# Nanobody substitutions against a Rhizoctonia solani DRBM domain-containing protein

Target, the DRBM domain-containing protein: MAGAYQFQSPTQYLTYHAQLQEWADRNHVLLEWQLLQTEYVNGVSVHSVCPSIAGNRVTWAVGRGRQMKHAKDASAEVLINTPGALSQALNGRG

Starting nanobody, numbered sequentially rather than by an antibody scheme: DVQLQASGGGSVQAGGSLRLSCVASQNSSVFYQMGWYRQVPGSQRERVALIVNDYINYAGSVEGRFTISRDNAKNSIYLQMNNLKPEDSAVYYCRARDYDTYWGQGTQVTVSS

This is the structural model for those sequences.
């Protein structure tokens, strides 16, 4: 299941976030995003998020960014590039 | 303001080796991701090797030939490139990420047949 989608280098049109969503769609899993906090760093807002896969929060795959889209993309980058993480997320559903 | 300085590019014959270096202008331990991308004219940048938290990932085309490493005491990452092929010719960019993304200026690698 996790190997059915081949992750590739991101482009402006194919971000890590977009690839993770496509992986979720192909595996028929619900991918959601949890806003963990918004903090003020050096005069700017920074959002921290983690994904939920099939209802399970992946709290170690935290992404941070000045915009929600960037925070989600950073989280997706961590998750996609952590060996075995997506397979474990599928095994944890239910 | 973060700056990344990449160096070590050059020309080499196929089968040769090069070692790229990238030094960050600040404490590199704050980045959850540091790594290398490369780009040939007319193509988008492609991932070569990343360190993401404690994990290393390589593009399949370089696995077994390239080795990425990180030295936080020197705020640096390195890319050891062995058994170079003409297909490895590209501008190599180092990249670091915290809540923002930072790119170095590229270093040219040219591999002759």
């Amino acid at each position: 299941m996790a190997g059915a989608y081949q992750f590739q280098s991101p482009t402006q049109y194919l971000t890590y976030h977009a690839q993770l969503q496509e992986w979720a769609d192909r595996n028929h899993v619900l991918l959601e995003w949890q806003l963990l906090q918004t903090e003020y760093v050096n005069g700017v807002s920074v959002h921290s998020v983690c994904p939920s896969i099939a209802g399970n929060r992946v709290t170690w795959a935290v992404g941070r960014g000045r915009q929600m889209k960037h925070a989600k993309d950073a989280s997706a980058e961590v998750l996609i590039n952590t060996p075995g993480a997506l397979s474990q997320a599928l095994n944890g559903r239910g | 303001d973060v700056q990344l300085q990449a160096s070590g590019g050059g020309s080499v014959q196929a089968g040769g080796s090069l070692r790229l270096s990238c030094v960050a202008s600040q404490n590199s331990s704050v980045f959850y991701q540091m790594g290398w991308y490369r780009q040939v004219p007319g193509s988008q940048r492609e991932r070569v090797a990343l360190i993401v938290n404690d994990y290393i990932n390589y593009a399949g085309s370089v696995e077994g030939r390239f080795t990425i490493s990180r030295d936080n005491a020197k705020n640096s990452i390195y890319l050891q490139m062995n058994n170079l092929k003409p297909e490895d010719s590209a501008v190599y960019y180092c990249r670091a990420r915290d809540y923002d993304t930072y790119w170095g200026q590229g270093t040219q690698v040219t591999v002759s047949s």

All structures and binding outcomes here were predicted by computation, and none was measured.

## CDR contacts with the target helix and neighboring residues

The first variant changed the binder's asparagine 53 to tyrosine and arginine 97 to methionine. In the starting design, the initial reference, Asn53 grazed target Val78, while Arg97 formed salt bridges with target Asp73 and Glu77 and lay against Ala74. The variant was predicted to lose much affinity and could not be placed reliably. Methionine cannot form salt bridges, which may have contributed.

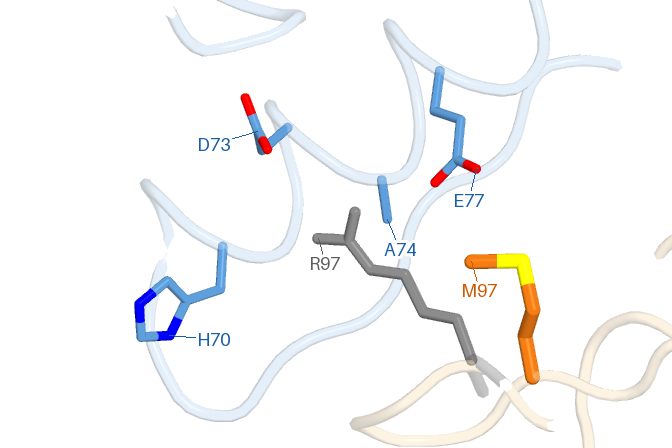
Arginine 97 to methionine near target Asp73, Ala74 and Glu77, with the old side chain gray, the new one orange and target residues blue. Here and below, any dashes link polar atoms that lie close in one sampled model; the discussion ignores those that don't recur across predictions.

Next, arginine 97 to phenylalanine accompanied leucine 50 to arginine, in CDR2. Leu50 had lightly contacted target Tyr16, Glu77 and Asn81. Predicted recognition was far poorer than in the reference, with no dependable binding mode. An uncharged ring may have suited the acidic patch poorly, and Arg50 evidently did not compensate.

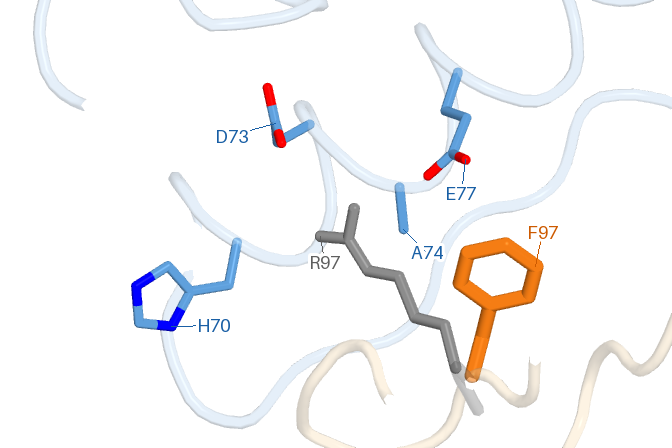
Arginine 97 to phenylalanine near target Asp73, Ala74 and Glu77.

Tyrosine 32 to asparagine was evaluated with arginine 95 to asparagine. Tyr32 had rested on target Ala74 and Val78 and hydrogen-bonded to Glu77, with which Arg95 formed a salt bridge. The result was a far looser predicted binder, of uncertain orientation. Short, neutral asparagines probably replaced neither the ring's surface nor the charge.

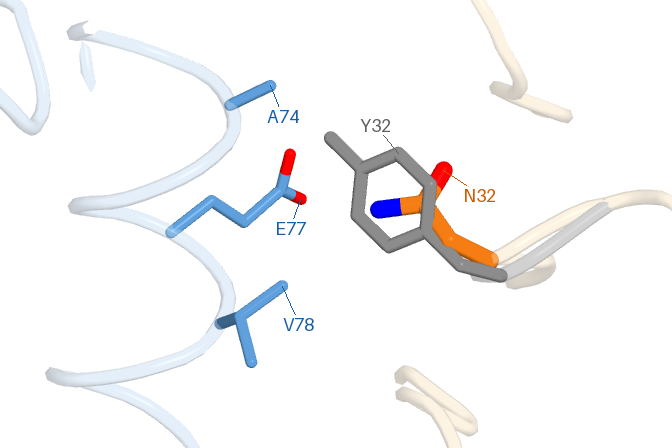
Tyrosine 32 to asparagine, overlaid on the reference pose, near target Ala74, Glu77 and Val78.

Another variant combined tyrosine 55 to arginine with tyrosine 99 to phenylalanine. Tyr55 had covered target Thr82 and Pro83, and Tyr99 had lain against target Val41, Val46, Arg64, Gly65 and Arg66. Bearing these substitutions, the binder was expected to bind much less strongly. No reliable complex emerged to show whether the missing hydroxyl at 99 or the new charge at 55 mattered.

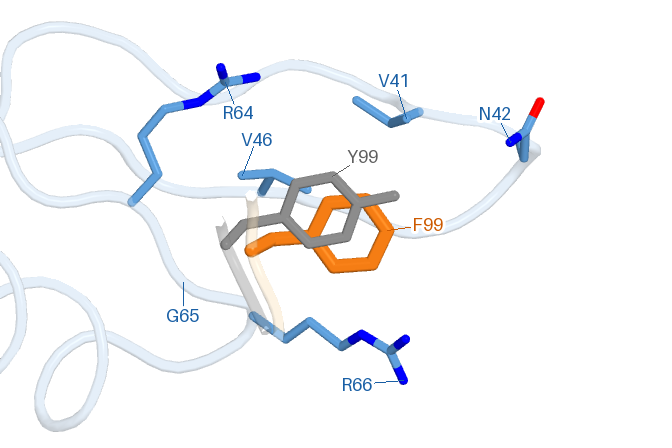
Tyrosine 99 to phenylalanine near target Val41, Val46, Arg64 and Arg66.

Valine 52 to asparagine was paired with arginine 97 to histidine. Val52 had contacted target Val78 and Asn81, and Arg97 the acidic patch. This variant lost much of its computed affinity, and its placement was unresolved. Asparagine may have been too polar beside Val78, and histidine too short and weakly charged for the patch.

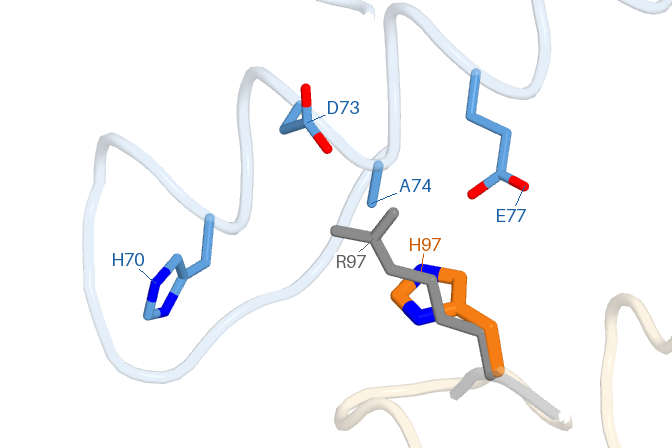
Arginine 97 to histidine, overlaid on the reference pose, near target Asp73 and Glu77.

Tyrosine 55 to arginine was then combined with arginine 97 to lysine, altering the residues facing target Thr82 and Pro83 and the acidic patch, respectively. Modelled recognition was far poorer than in the reference, without a credible arrangement. Lysine kept the charge, so arginine's shape may have mattered, although Arg55 could also have been responsible.

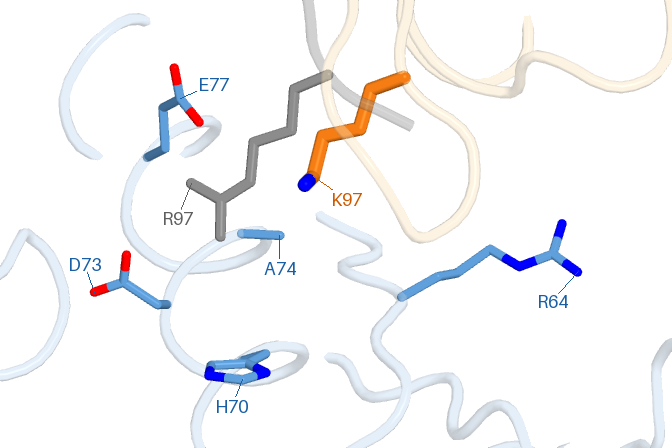
Arginine 97 to lysine near target Arg64, Asp73 and Glu77.

Valine 52 to isoleucine and tyrosine 55 to lysine together changed the CDR2 surface that met target Val78, Asn81, Thr82 and Pro83. The resulting binder was predicted to be far looser than the reference. Its position on the target was uncertain, so no contacts explained the loss.

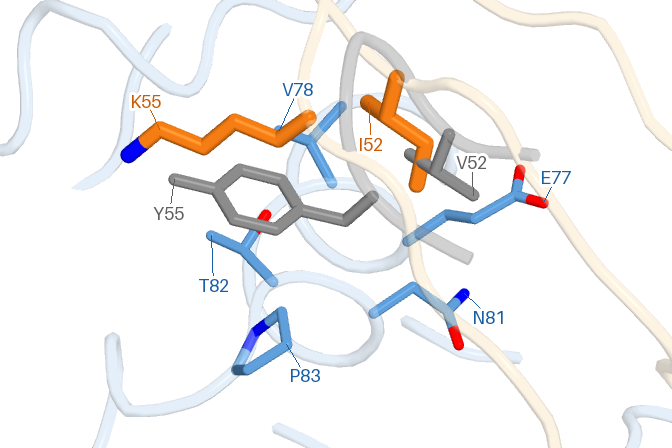
Valine 52 to isoleucine and tyrosine 55 to lysine near target Val78, Asn81, Thr82 and Pro83.

Leucine 50 to phenylalanine was tested with aspartate 100 to proline. Leu50 had only skimmed the target, whereas Asp100 had formed a salt bridge with target Arg66. This binder was expected to bind much less strongly and lacked a trustworthy pose. Proline removed the charge and may have distorted CDR3, while phenylalanine may have crowded the interface.

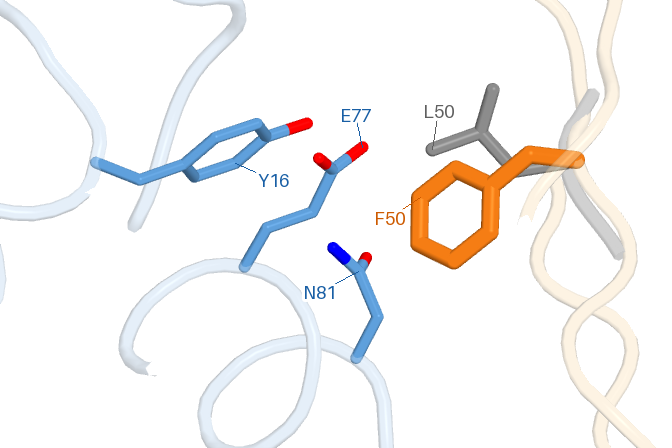
Leucine 50 to phenylalanine, overlaid on the reference pose, near target Tyr16, Glu77 and Asn81.

## CDR1 and target Glu77

In CDR1, glutamine 33 to leucine accompanied methionine 34 to valine. Gln33 had brushed target Glu77, and Met34 had no persistent target contact. The variant gained predicted affinity and became the reference. Leu33 settled against Glu77, plausibly along its nonpolar stem, while Val34 made no steady contact. Binder Arg97 gained a hydrogen bond to the target Arg64 backbone. Binder Tyr32 lost its Ala74 contact and Glu77 hydrogen bond, and binder Tyr37 lost its hydrogen bond to target Tyr16. The interface had apparently shifted, and neither substitution could be credited alone.

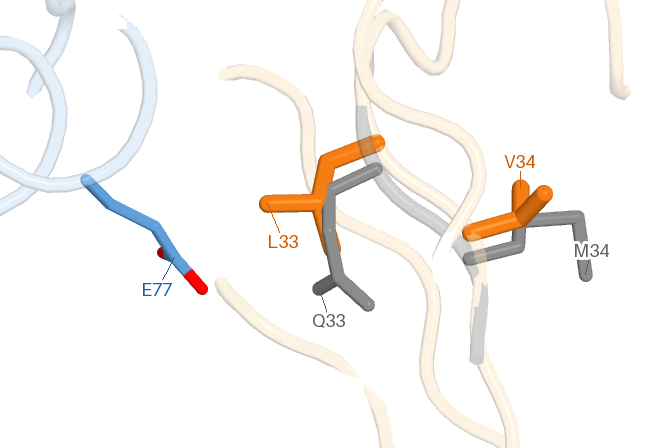
Glutamine 33 to leucine and methionine 34 to valine, with target Glu77.

## CDR2 at the helix end and CDR3 at the strands

Asparagine 53 to serine was paired with tyrosine 55 to histidine. Asn53 had grazed target Val78, and Tyr55 had covered Thr82 and Pro83. Predicted recognition was poorer than in the reference. Ser53 lightly touched target Trp60 instead, and His55 retained only Thr82. The smaller side chains may have covered less surface, though the contacts did not establish a cause.

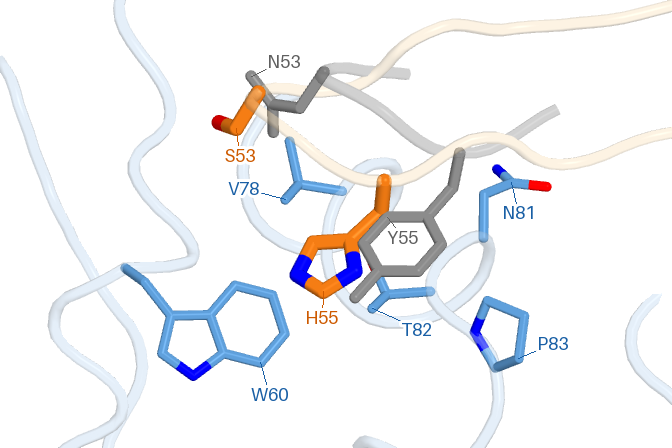
Tyrosine 55 to histidine and asparagine 53 to serine near target Trp60, Val78, Thr82 and Pro83.

Arginine 97 to tryptophan was evaluated with tyrosine 99 to threonine. Arg97 now bonded to the target Arg64 backbone and contacted Ala74, while Tyr99 lay on target Val41, Val46, Arg64 and Arg66. The binder was computed to be far looser, with no settled orientation. Threonine was probably too small to span that surface, and rigid tryptophan may have missed the backbone bond.

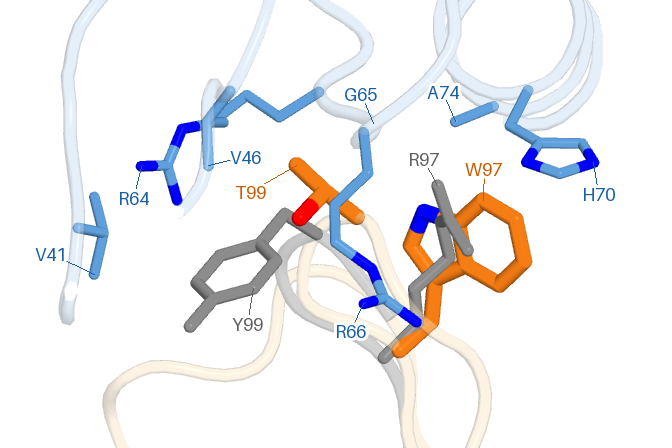
Tyrosine 99 to threonine and arginine 97 to tryptophan, overlaid on the reference pose, near target Val41, Val46, Arg64 and Ala74.

Valine 52 to isoleucine was next combined with tyrosine 55 to arginine. In this reference, Val52 contacted only target Val78, and Tyr55 covered Thr82 and Pro83. With both substitutions, the binder was predicted to bind more strongly, and it became the reference. Ile52 reached both Val78 and Asn81, plausibly through its extra carbon, while Arg55 kept Thr82 and gave up Pro83. Each substitution had appeared earlier in much weaker predicted binders, so partner substitutions or the altered CDR1 probably mattered.

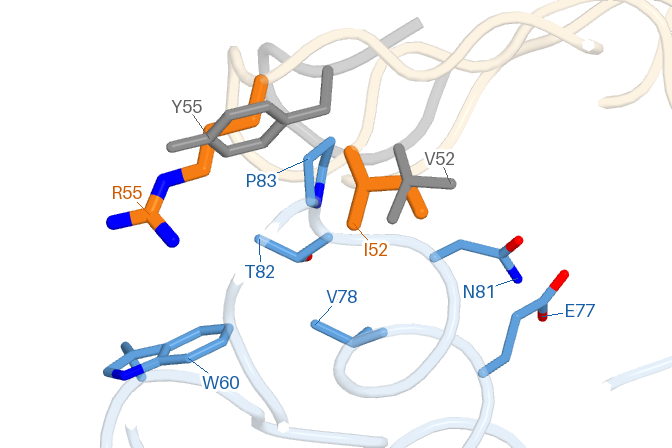
Valine 52 to isoleucine and tyrosine 55 to arginine near target Val78, Asn81, Thr82 and Pro83.

Leucine 33 to glutamine, a reversion, accompanied aspartate 98 to leucine. Leu33 had rested on target Glu77, and Asp98 had marginally contacted target Arg64. The variant lost much predicted affinity and could not be positioned reliably. Weaker packing at 33 or the removal of a negative charge near Arg64 could each have contributed.

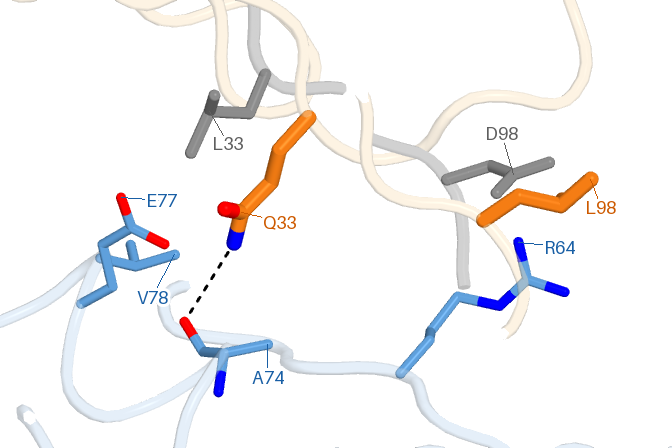
Leucine 33 to glutamine and aspartate 98 to leucine near target Arg64 and Glu77.

Isoleucine 52 to threonine was tested with tyrosine 99 to arginine. Ile52 had contacted target Val78 and Asn81, and Tyr99 the patch spanning Val41, Val46, Arg64 and Arg66. Modelled recognition was far poorer than in the reference, and the complex was ill-defined. The target arginines may have repelled Arg99, and threonine offered Val78 less nonpolar surface.

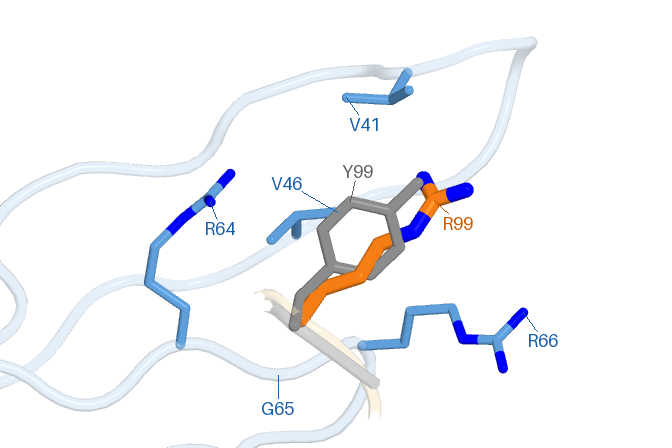
Tyrosine 99 to arginine near target Val41, Val46, Arg64 and Arg66.

Arginine 55 to lysine was evaluated with threonine 101 to aspartate. Arg55 had lain against target Thr82, and Thr101 had no lasting target contact. The result was a tighter predicted binder, which became the reference. Lys55 still met Thr82 and Asp101 made no steady contact, so the contacts did not explain the gain.

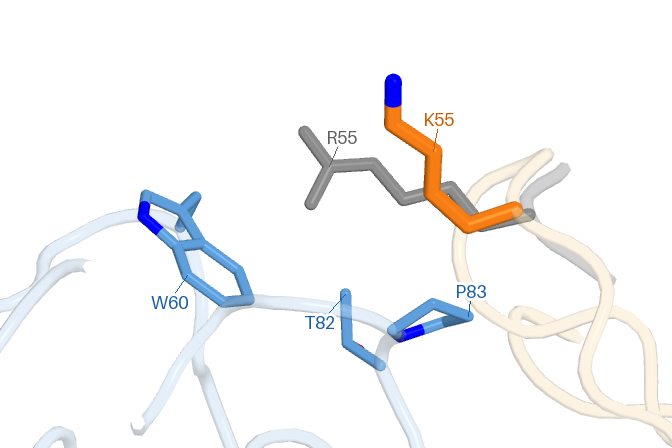
Arginine 55 to lysine near target Trp60, Thr82 and Pro83.

Leucine 50 to lysine was combined with tyrosine 99 to proline. Leu50 by now rested on target Asn81, and Tyr99 still covered the valine and arginine patch. Bearing these substitutions, the binder was expected to bind much less strongly, with no dependable placement. Proline probably left that patch uncovered, and lysine may have brought charge into a tight space.

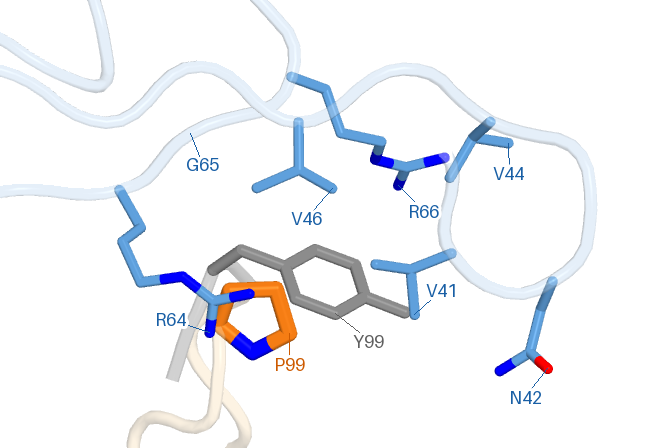
Tyrosine 99 to proline, overlaid on the reference pose, near target Val41, Val46, Arg64 and Arg66.

## CDR1 and CDR2 along the helix

Leucine 33 to proline was paired with isoleucine 52 to threonine, replacing side chains that met target Glu77, Val78 and Asn81. The variant lost much of its computed affinity and had no reliable binding mode. Both substitutions reduced nonpolar bulk, which probably loosened packing, and proline may also have strained CDR1.

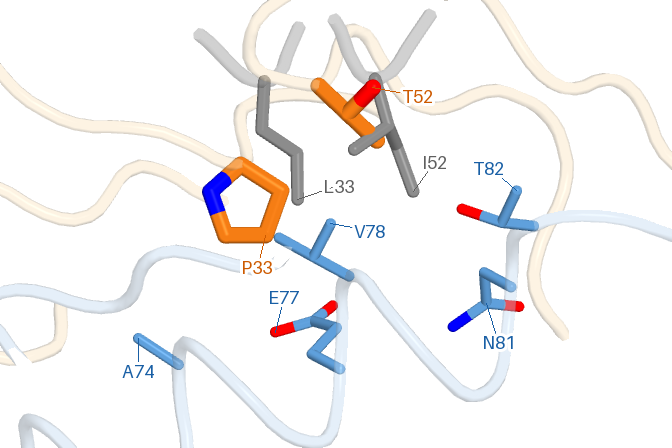
Leucine 33 to proline and isoleucine 52 to threonine near target Glu77, Val78 and Asn81.

Leucine 33 to phenylalanine accompanied lysine 55 to glutamate. Leu33 had contacted target Glu77, and Lys55 target Thr82. Predicted recognition was far poorer than in the reference, and the orientation was uncertain. The ring may have been too bulky beside Glu77, or the charge reversal unfavorable, though Lys55 had shown no salt bridge.

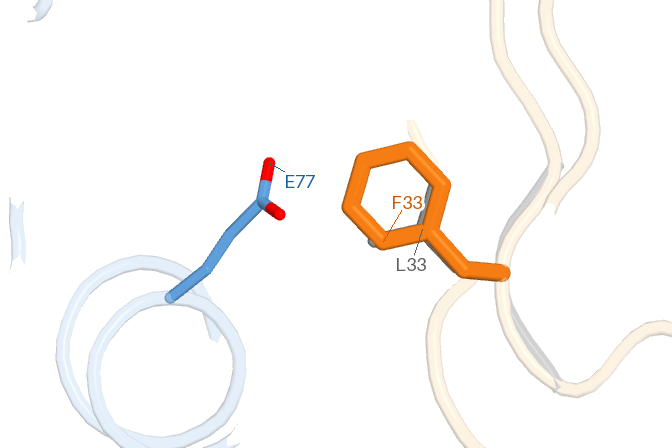
Leucine 33 to phenylalanine, overlaid on the reference pose, near target Glu77.

## The resulting interface

The best design carried Leu33, Val34, Ile52, Lys55 and Asp101. It was predicted to bind far better than the starting nanobody, through a confidently modelled interface.

Its sequence: DVQLQASGGGSVQAGGSLRLSCVASQNSSVFYLVGWYRQVPGSQRERVALIINDKINYAGSVEGRFTISRDNAKNSIYLQMNNLKPEDSAVYYCRARDYDDYWGQGTQVTVSS

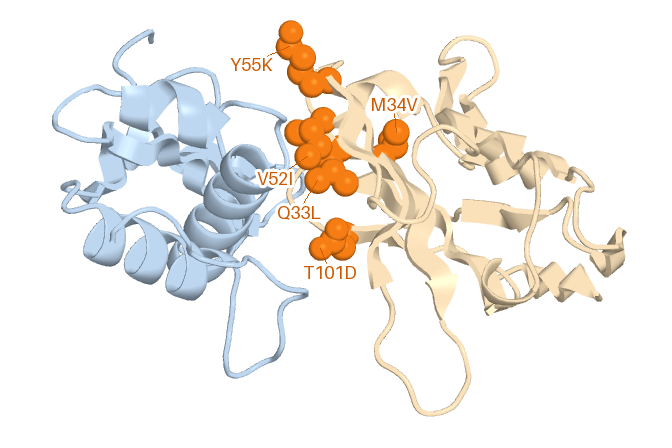
The final complex, with the target pale blue, the binder pale orange and side chains differing from the start as orange spheres.

Because substitutions came in pairs, preferences at single positions remained inferences. Along the target helix, the predictions favored mid-sized aliphatic binder residues: Leu33 against Glu77, Leu50 against Asn81, and Ile52 across Val78 and Asn81. They also favored retaining binder Tyr32 on Val78 and Arg95 paired with Glu77. Unvaried binder residues Asn57 and Gln44 hydrogen-bonded to the target backbone at Asn81 and Pro10, respectively. Beside target Thr82, a long basic residue at binder position 55 was favored, but only in combination with other substitutions.

In CDR3, the predictions favored Arg97 bonding to the target Arg64 backbone, Tyr99 spanning target Val41, Val46, Arg64 and Arg66, and Asp100 pairing with Arg66. Every variant that replaced one of these was a much weaker predicted binder, even with lysine at 97 or phenylalanine at 99. The predictions also weighed against polar residues at 52, charged or aromatic residues at 50, glutamate at 55, and proline at 33, 99 or 100.